A binder for this site has to cover exposed nonpolar side chains on a largely helical surface while accommodating the lysines and aspartates around them, which are costly to bury without a polar partner. The target is a Gag protein from Popillia japonica, possibly a single domain of it, and the binder is a nanobody. All structures here are predicted, and every change in binding is a computational assessment of them, not a measurement.

Target sequence: MEFKPQIEQLQGLNNWSRWRRQVELLLQHQEVLDIVKGNKGPPEVPDVKEPDAVKSKYEHDYKIFNKGEALAQLILVSSMNDMNIDLTTATCKSASEIWNKLLSVYEQSSGQRVDLIG

Starting nanobody: EVQLVESGGGLVQAGGSLRLSCAASGSTLSSFLLRWYRQAPGKQRELVASIRDSGSTVYVDSVKGRFTISRDNAENTLYLQMNSLKPEDTAVYYCWDLLLAAESGFYWGQGTQVTVSS

Folding the sequences together gives this model.
């Protein structure tokens, strides 16, 4: 499915908080936020001696995971300007690594985040 | 079903060169983000190089100046030119296409073995 998110691109610290909120909502809507946060990983590789049914379930689950992982990366990368894409793609191989890199750059540079009271 | 097919690997002496190729069977390579990864025995799969739709390229430090990622749209082929090869470059090399992965959920291909002898 082609998707063109209506999220302004991440430029830097000046729009980090707004961008983060919008992209997290999109990732949640696409059911890939748990992959981005590192709470969901690839399925366990079955033992070579397992029955074909177990191996087939693994192949199915792995395809689903890989599609979600790639979708998460696509959403993140398509929502950033070239500088941030280059910053993250130089060393990061997964959506969660991209996310943690952005957090390390933009959350650690802010002294204190203002939380909403609700 | 879309598969990425890597080729061009082999055994080469240190200091030598190899050119790896990648094509998509059943589809065309996208223009958005293409990468080469490698996996040495007992190690995690690691990013080697990326090329974007903008033409921007990124390399990990260990291959900068020695490897060149490129694409040929007329041949629908991604390349990795590897020069000044070292024994630590020994690995199975895999290509990867972000948009195809997000759309189809395909698995990694078989890769192409590169072995660099001292």
């Amino acid at each position: 499915m082609e998707f063109k998110p209506q999220i302004e691109q991440l430029q830097g610290l000046n729009n980090w908080s707004r961008w983060r909120r919008q992209v997290e909502l999109l990732l949640q809507h696409q059911e890939v936020l748990d992959i981005v946060k590192g709470n969901k990983g690839p399925p366990e590789v079955p033992d070579v001696k397992e029955p074909d049914a177990v191996k087939s379930k693994y192949e199915h689950d792995y395809k689903i995971f890989n599609k979600g992982e790639a979708l998460a990366q696509l959403i993140l990368v398509s929502s950033m300007n070239d500088m941030n894409i280059d910053l993250t793609t130089a060393t990061c191989k997964s959506a969660s690594e991209i996310w943690n890199k952005l957090l390390s750059v933009y959350e650690q540079s802010s002294g204190q985040r203002v939380d909403l009271i609700g | 079903e879309v598969q990425l097919v890597e080729s061009g690997g082999g055994l080469v002496q240190a200091g030598g060169s190899l050119r790896l190729s990648c094509a998509a069977s059943g589809s065309t390579l996208s223009s958005f983000l293409l990468r080469w990864y490698r996996q040495a025995p007992g190690k995690q799969r690691e990013l080697v190089a990326s090329i974007r739709d903008s033409g921007s390229t990124v390399y990990v430090d260990s291959v900068k100046g020695r490897f060149t990622i490129s694409r040929d749209n007329a041949e629908n082929t991604l390349y990795l030119q590897m020069n000044s090869l070292k024994p630590e470059d020994t690995a199975v090399y895999y290509c990867w296409d972000l948009l195809l992965a997000a759309e189809s959920g395909f698995y990694w291909g078989q890769g192409t073995q590169v072995t660099v002898s001292s």

Numbering runs sequentially along each chain, not by an antibody scheme. Each variant mutates the template, meaning the best nanobody so far, and is compared with it.

The combination S56A, L98P and L99T is predicted to weaken binding greatly. In the template, CDR3 residue Leu98 rests against the target's Ala70, Gln73 and Leu74, Leu99 also meets Leu74, and Ser56 in CDR2 only grazes target Asp86. The variant has no reliable pose, and shortening both leucines plausibly leaves the nonpolar patch poorly covered.

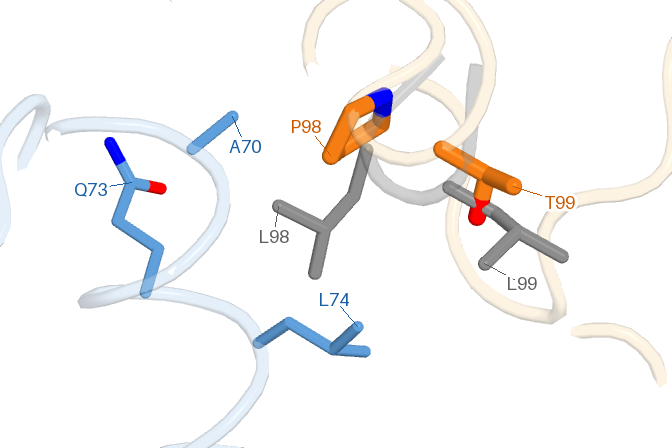
L98P and L99T overlaid on the template's pose near target Ala70, Gln73 and Leu74, with old side chains gray, new ones orange and target residues blue. Dashes in these pictures mark polar contacts in a single prediction; a bond that most other predictions lack is treated as absent in the text.

With L98F, A102K and F106L, all in CDR3, the modelled interaction gets much weaker. Binder Ala102 sits against target Ala70 and Leu74, while Phe106 has no consistent partner. No clear binding mode emerges. A ring at 98 may crowd the patch, and a lysine at 102 would bring positive charge near target Lys67.

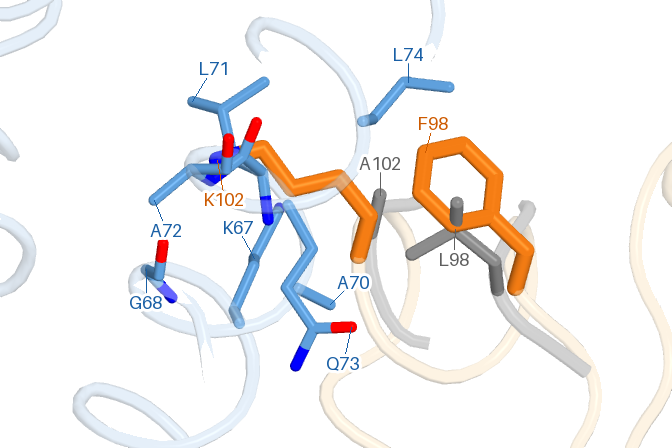
L98F and A102K overlaid on the template's pose near target Lys67, Ala70, Gln73 and Leu74.

A variant carrying R35F, S56K and L98I underperforms in silico. Phenylalanine cannot replace the hydrogen bond from Arg35, in CDR1, to target Gln73, and isoleucine moves the branch point of a closely packed leucine. Either could matter, but the uncertain pose leaves their effects, and that of the new lysine, unresolved.

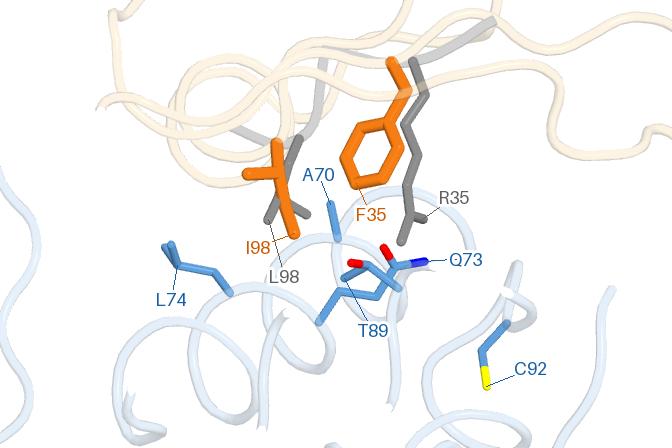
L98I and R35F near target Ala70, Gln73, Leu74 and Thr89.

Pairing L98Y with A102F is computed to be highly unfavorable. Both original side chains lie on target Ala70 and Leu74, and the variant finds no dependable placement. Two aromatic rings probably need more room than this patch offers.

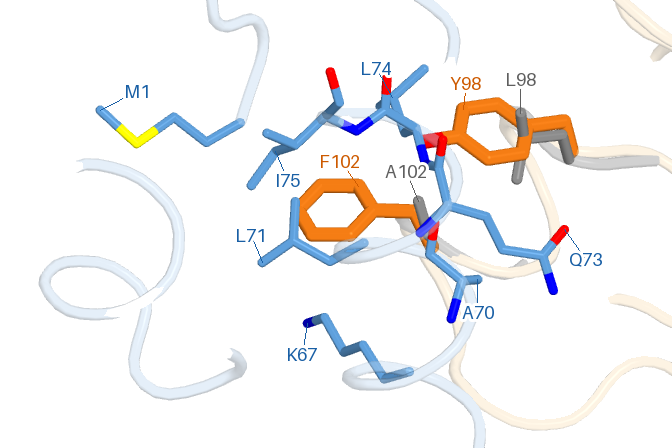
A102F and L98Y overlaid on the template's pose near target Ala70, Leu71, Gln73 and Leu74.

A101L and G105W together are predicted to diminish binding sharply. These small CDR3 residues skim the target, Ala101 at Lys67 and Ala70, and Gly105 at Lys63, Asn66 and Lys67. The pose becomes unreliable, perhaps because large hydrophobic groups suit this polar edge poorly or because the loop needs glycine's flexibility.

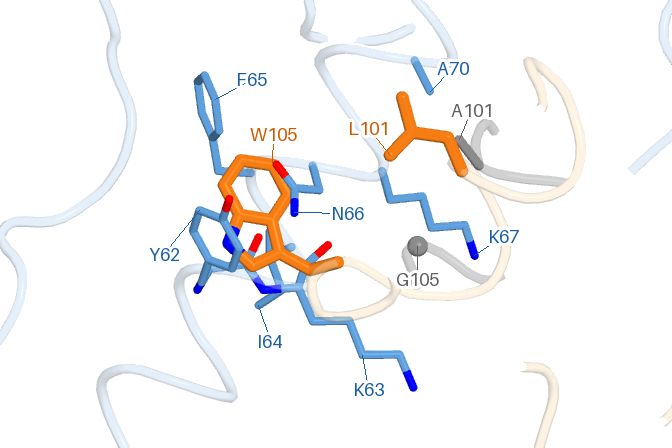
G105W and A101L overlaid on the template's pose near target Lys63, Asn66, Lys67 and Ala70.

The modelled interaction gets weaker with R35W and F106P. Binder Phe106 has no regular contact to lose, whereas Arg35 gives up its hydrogen bond to target Gln73. Without a trustworthy pose, that loss cannot be separated from the constraint proline places on CDR3.

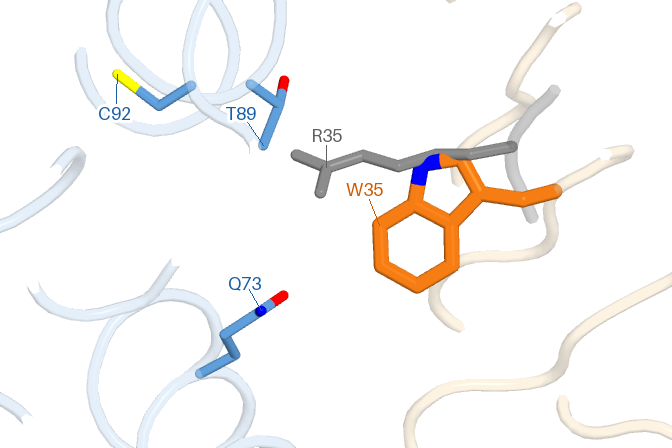
R35W near target Gln73, Thr89 and Cys92.

R35P with W96F is computed to be unfavorable. Both template residues engage target Gln73, Arg35 by hydrogen bonding and CDR3's Trp96 by packing. The variant cannot be placed with confidence. Proline offers no hydrogen-bond donor and may also distort the strand it occupies.

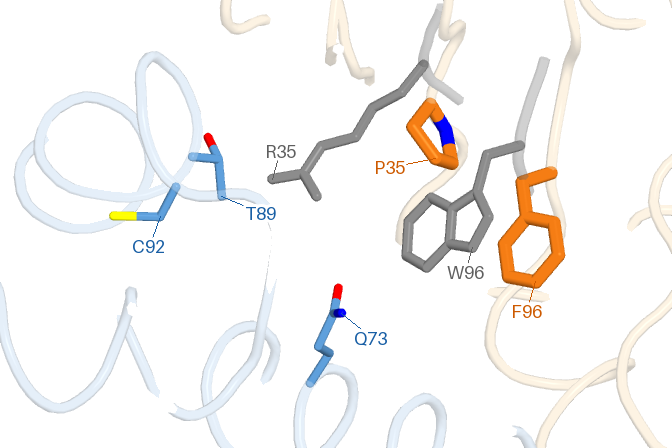
R35P and W96F near target Gln73, Thr89 and Cys92.

Introducing A102L and S104D gives a variant that greatly underperforms in silico. An aspartate might seem suitable where binder Ser104 brushes target Lys63, but no settled pose results. The leucine may be too large for the space Ala102 fills against target Ala70 and Leu74.

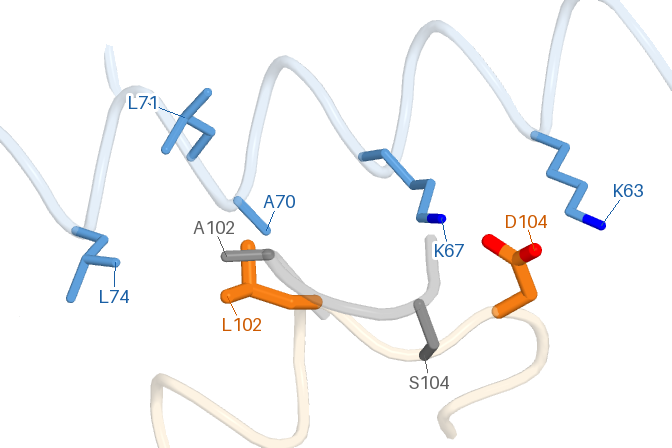
A102L and S104D near target Lys63, Lys67, Ala70 and Leu74.

For F32L, V58A and A101L, the modelled interaction gets far weaker. In the template, Phe32 of CDR1 covers target Leu74 and Val77, Val58 of CDR2 meets target Ala90, and Ala101 lies at the interface's edge. The variant's pose is undetermined, so the contacts do not identify a cause.

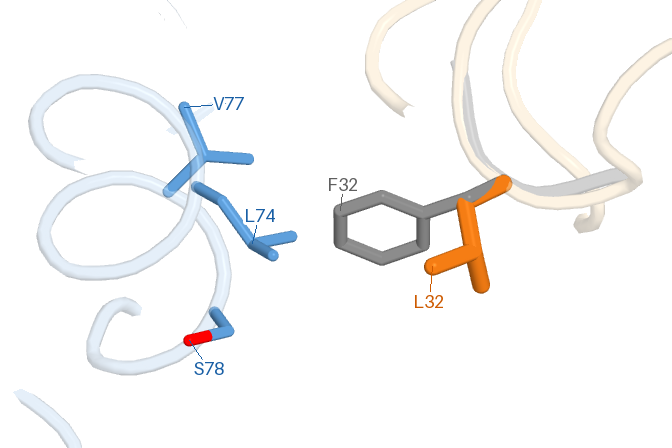
F32L overlaid on the template's pose near target Leu74, Val77 and Ser78.

The pair S50Y and L99P is predicted to strengthen binding. In CDR2, Ser50 hardly reaches target Thr89, whereas tyrosine packs against it. Binder Pro99 keeps the leucine's contact with target Leu74 and may stiffen CDR3. The pose shifts, and binder Arg52 loses its packing on target Ile85. The added aromatic contact is a plausible benefit, though neither mutation is tested alone. Both enter the template.

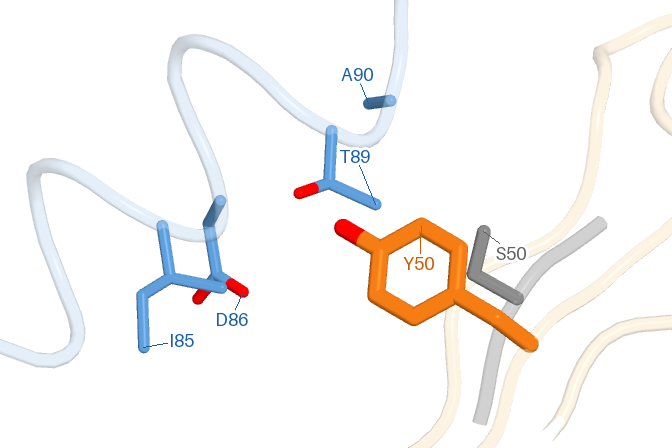
S50Y near target Ile85, Asp86, Thr89 and Ala90.

Combining R52Y and L98R is computed to be strongly unfavorable. Arg52, in CDR2, now forms salt bridges with target Asp82 and Asp86, which tyrosine cannot reproduce. Arginine at 98 would also put a charge on the largely nonpolar patch around target Leu74. Either mismatch could explain why no convincing pose is found.

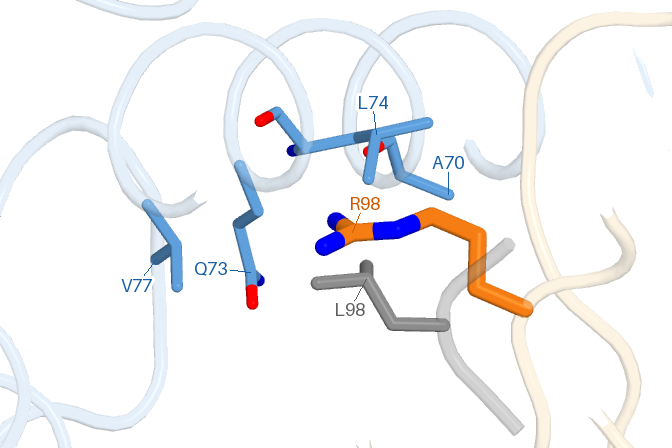
L98R overlaid on the template's pose near target Ala70, Gln73, Leu74 and Val77.

S54Q with F106S outperforms the template in silico. Ser54 in CDR2 has no steady partner, but the longer glutamine reaches target Asp82 and hydrogen bonds to it. Binder Phe106 only brushes target Asn66, so serine sacrifices little, and binder Leu33 gains packing on target Ile85. An amide donor suits the acidic region and may contribute to the gain. Both mutations are carried forward.

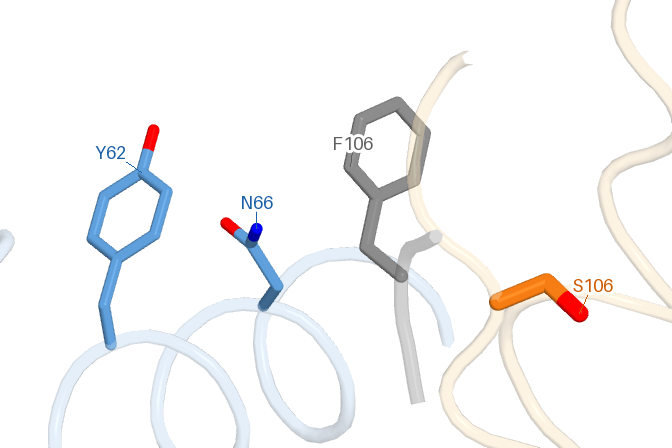
F106S near target Tyr62 and Asn66.

Making Y50S, A101S and S106F is predicted to weaken binding substantially, and the pose is no longer well defined. Binder Tyr50 by now both packs on target Thr89 and hydrogen bonds to Asp86, a reach that serine lacks. That is the clearest loss, since binder Ala101 makes only glancing contact and Ser106 has no fixed partner.

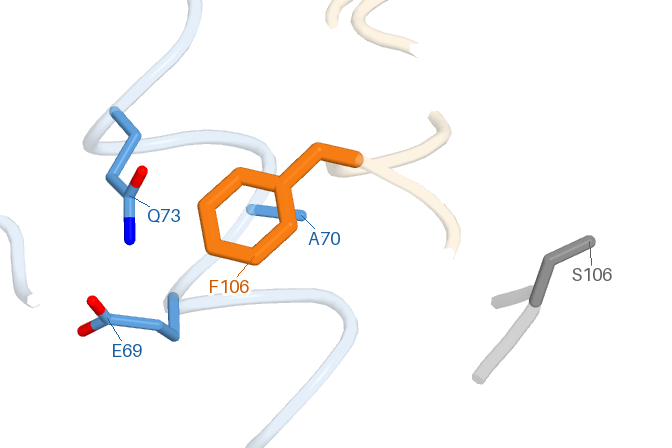
S106F overlaid on the template's pose near target Glu69, Ala70 and Gln73.

With A102S and Y107D, the modelled interaction gets weaker. Serine retains the alanine's packing on target Ala70 and Leu71, though it brings a hydroxyl to a nonpolar surface. In CDR3, Asp107 scarcely meets target Tyr62 and Asn66, against which the tyrosine packs. Binder Tyr50 gains contact with target Ile85 as Leu33 loses it, and binder Arg52 loses its packing on Asp82 and salt bridge to Asp86. The cost may therefore extend beyond the mutated loop.

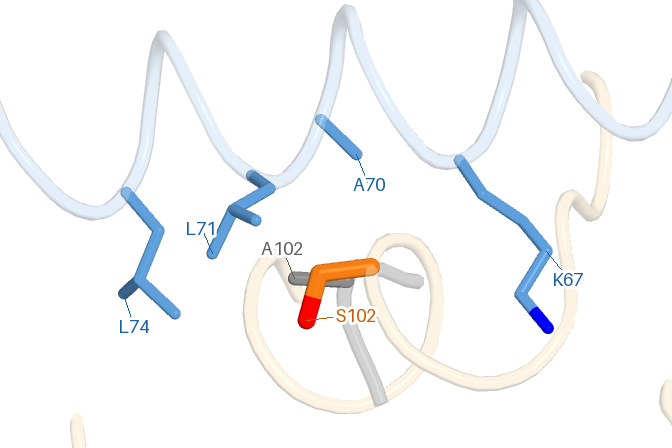
A102S near target Lys67, Ala70, Leu71 and Leu74.

The variant with S31W and L98N underperforms by a wide margin in silico and lacks a credible pose. Tryptophan removes the hydroxyl of CDR1's Ser31, which hydrogen bonds to the backbone of target Met1. Asparagine resembles leucine in shape, but its polar amide is probably a poor partner for target Ala70 and Leu74.

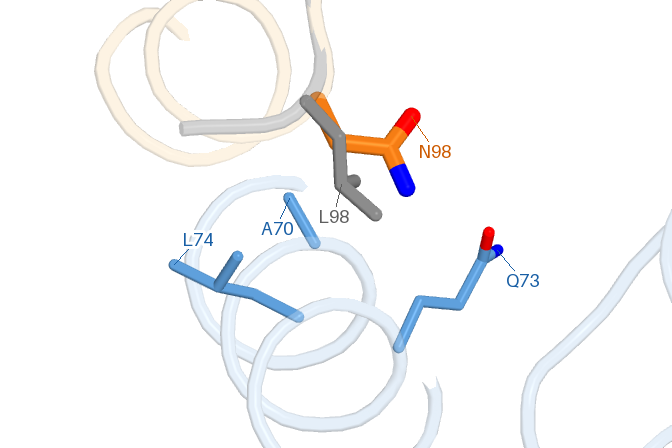
L98N overlaid on the template's pose near target Ala70, Gln73 and Leu74.

Together, F32T, S106E and Y107G are predicted to boost binding. Binder Phe32's packing on target Leu74, Val77 and Ser78 gives way to a threonine that just brushes Glu2. Glycine at 107 gives up the packing on target Tyr62 and Asn66, and binder Leu33 leaves Ile85. In exchange, binder Glu106 forms a salt bridge with target Lys63, and both it and Gly105 make backbone hydrogen bonds to target Asn66. These polar contacts appear to outweigh the lost aromatic packing, perhaps helped by glycine's flexibility. All three mutations join the template.

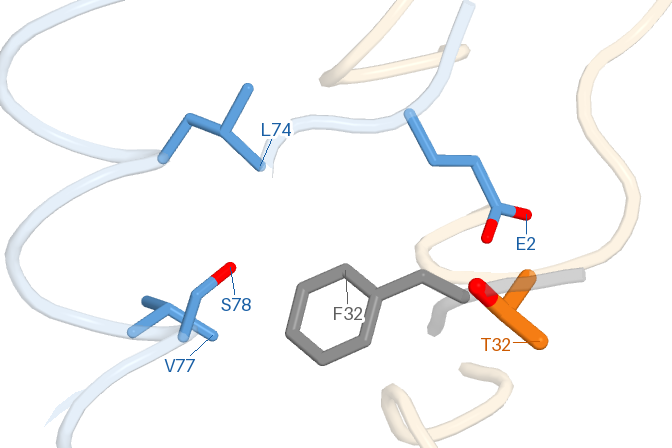
F32T near target Glu2, Leu74, Val77 and Ser78.

Returning to phenylalanine through T32F and E106F is predicted to diminish binding greatly. Binder Phe32 recovers its packing on target Leu74, Val77 and Ser78, but Phe106 merely grazes Asn66, with neither the salt bridge to Lys63 nor the backbone hydrogen bond. The restored packing does not compensate, which suggests that the glutamate's contacts matter more.

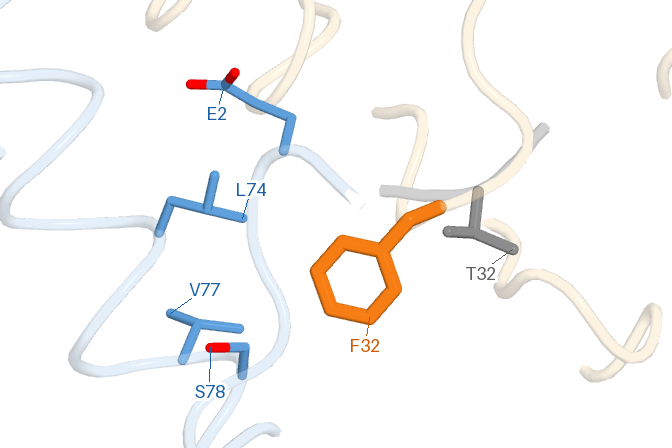
T32F near target Glu2, Leu74, Val77 and Ser78.

The set P99T, A102E and E106L is computed to be very unfavorable, with no reliable pose. Threonine replaces the proline resting on target Leu74, glutamate puts a charge where alanine meets target Ala70, Leu71 and Leu74, and leucine cannot pair with target Lys63. Moving the acid from the charged edge onto the nonpolar patch likely suits neither region.

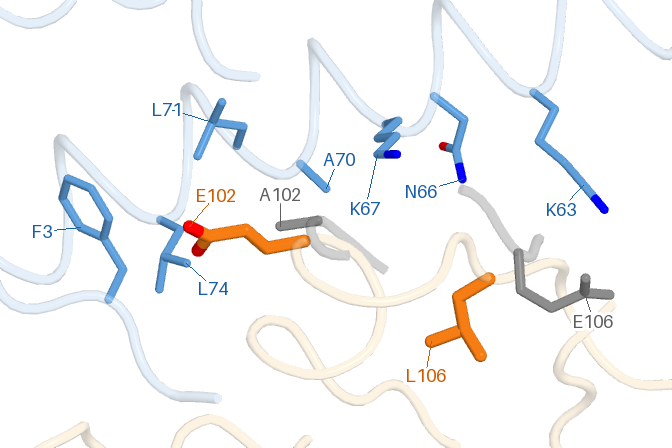
A102E and E106L overlaid on the template's pose near target Lys63, Asn66, Ala70, Leu71 and Leu74.

With V58A and W96F, the modelled interaction gets stronger. Binder position 58 only skims target Asp86 before and after, and position 96 has no steady contact in either form. Elsewhere, binder Arg52 gains packing on target Ile85, Asp53 on Ser78 and Glu106 on Lys63, while the backbone hydrogen bonds from binder Gly105 and Glu106 to target Asn66 disappear. Smaller side chains may let the surfaces settle differently, an indirect effect at most. Both mutations are kept.

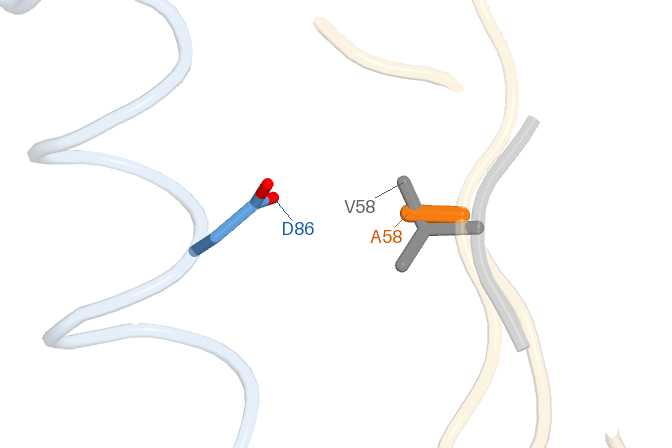
V58A near target Asp86.

This variant is the best overall, with a confidently predicted interface and much stronger computed binding than the starting nanobody. It carries F32T, S50Y, S54Q, V58A, W96F, L99P, F106E and Y107G.

Final nanobody: EVQLVESGGGLVQAGGSLRLSCAASGSTLSSTLLRWYRQAPGKQRELVAYIRDQGSTAYVDSVKGRFTISRDNAENTLYLQMNSLKPEDTAVYYCFDLPLAAESGEGWGQGTQVTVSS

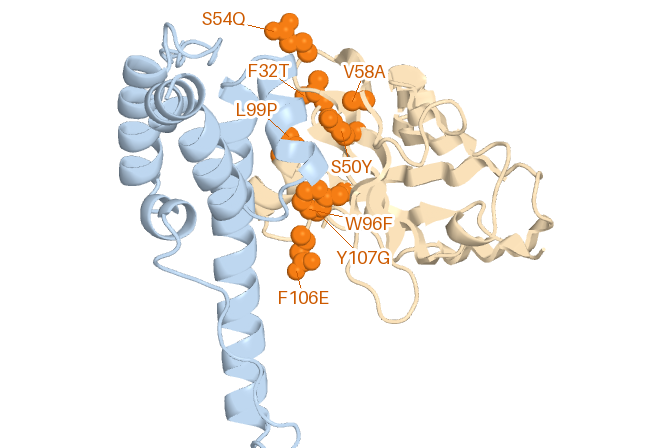
The final complex, with the target pale blue, the binder pale orange and side chains that differ from the start as orange spheres.

The predictions favor compact, nonpolar CDR3 side chains over target Ala70, Leu71 and Leu74, supplied by Leu98, Pro99 and Ala102. Beside them, binder Arg35 hydrogen bonds to target Gln73, and Glu103 makes a backbone hydrogen bond to target Lys67. Every variant replacing Arg35, Leu98 or Ala102 underperforms in silico, though always alongside other mutations.

Around target Asp82 and Asp86, the models favor positive charge and hydrogen-bond donors from CDR2. In the final complex, binder Arg52 forms a salt bridge with Asp86, Tyr50 hydrogen bonds to Asp86 while covering Thr89, and Ser56 hydrogen bonds to Asp82. The framework extends the interface, with Leu47 on target Thr89 and Ala90 and Gln44 hydrogen bonded to target Lys93. Near target Lys63, glutamate is the favored residue at binder position 106.

The predictions argue against bulk or charge at binder positions 98 and 102, hydrophobic residues in place of Glu106, and removing the polar groups of Arg35, Tyr50 or Arg52. Aromatic packing at binder positions 32 and 107 appears expendable when polar contacts are gained in return.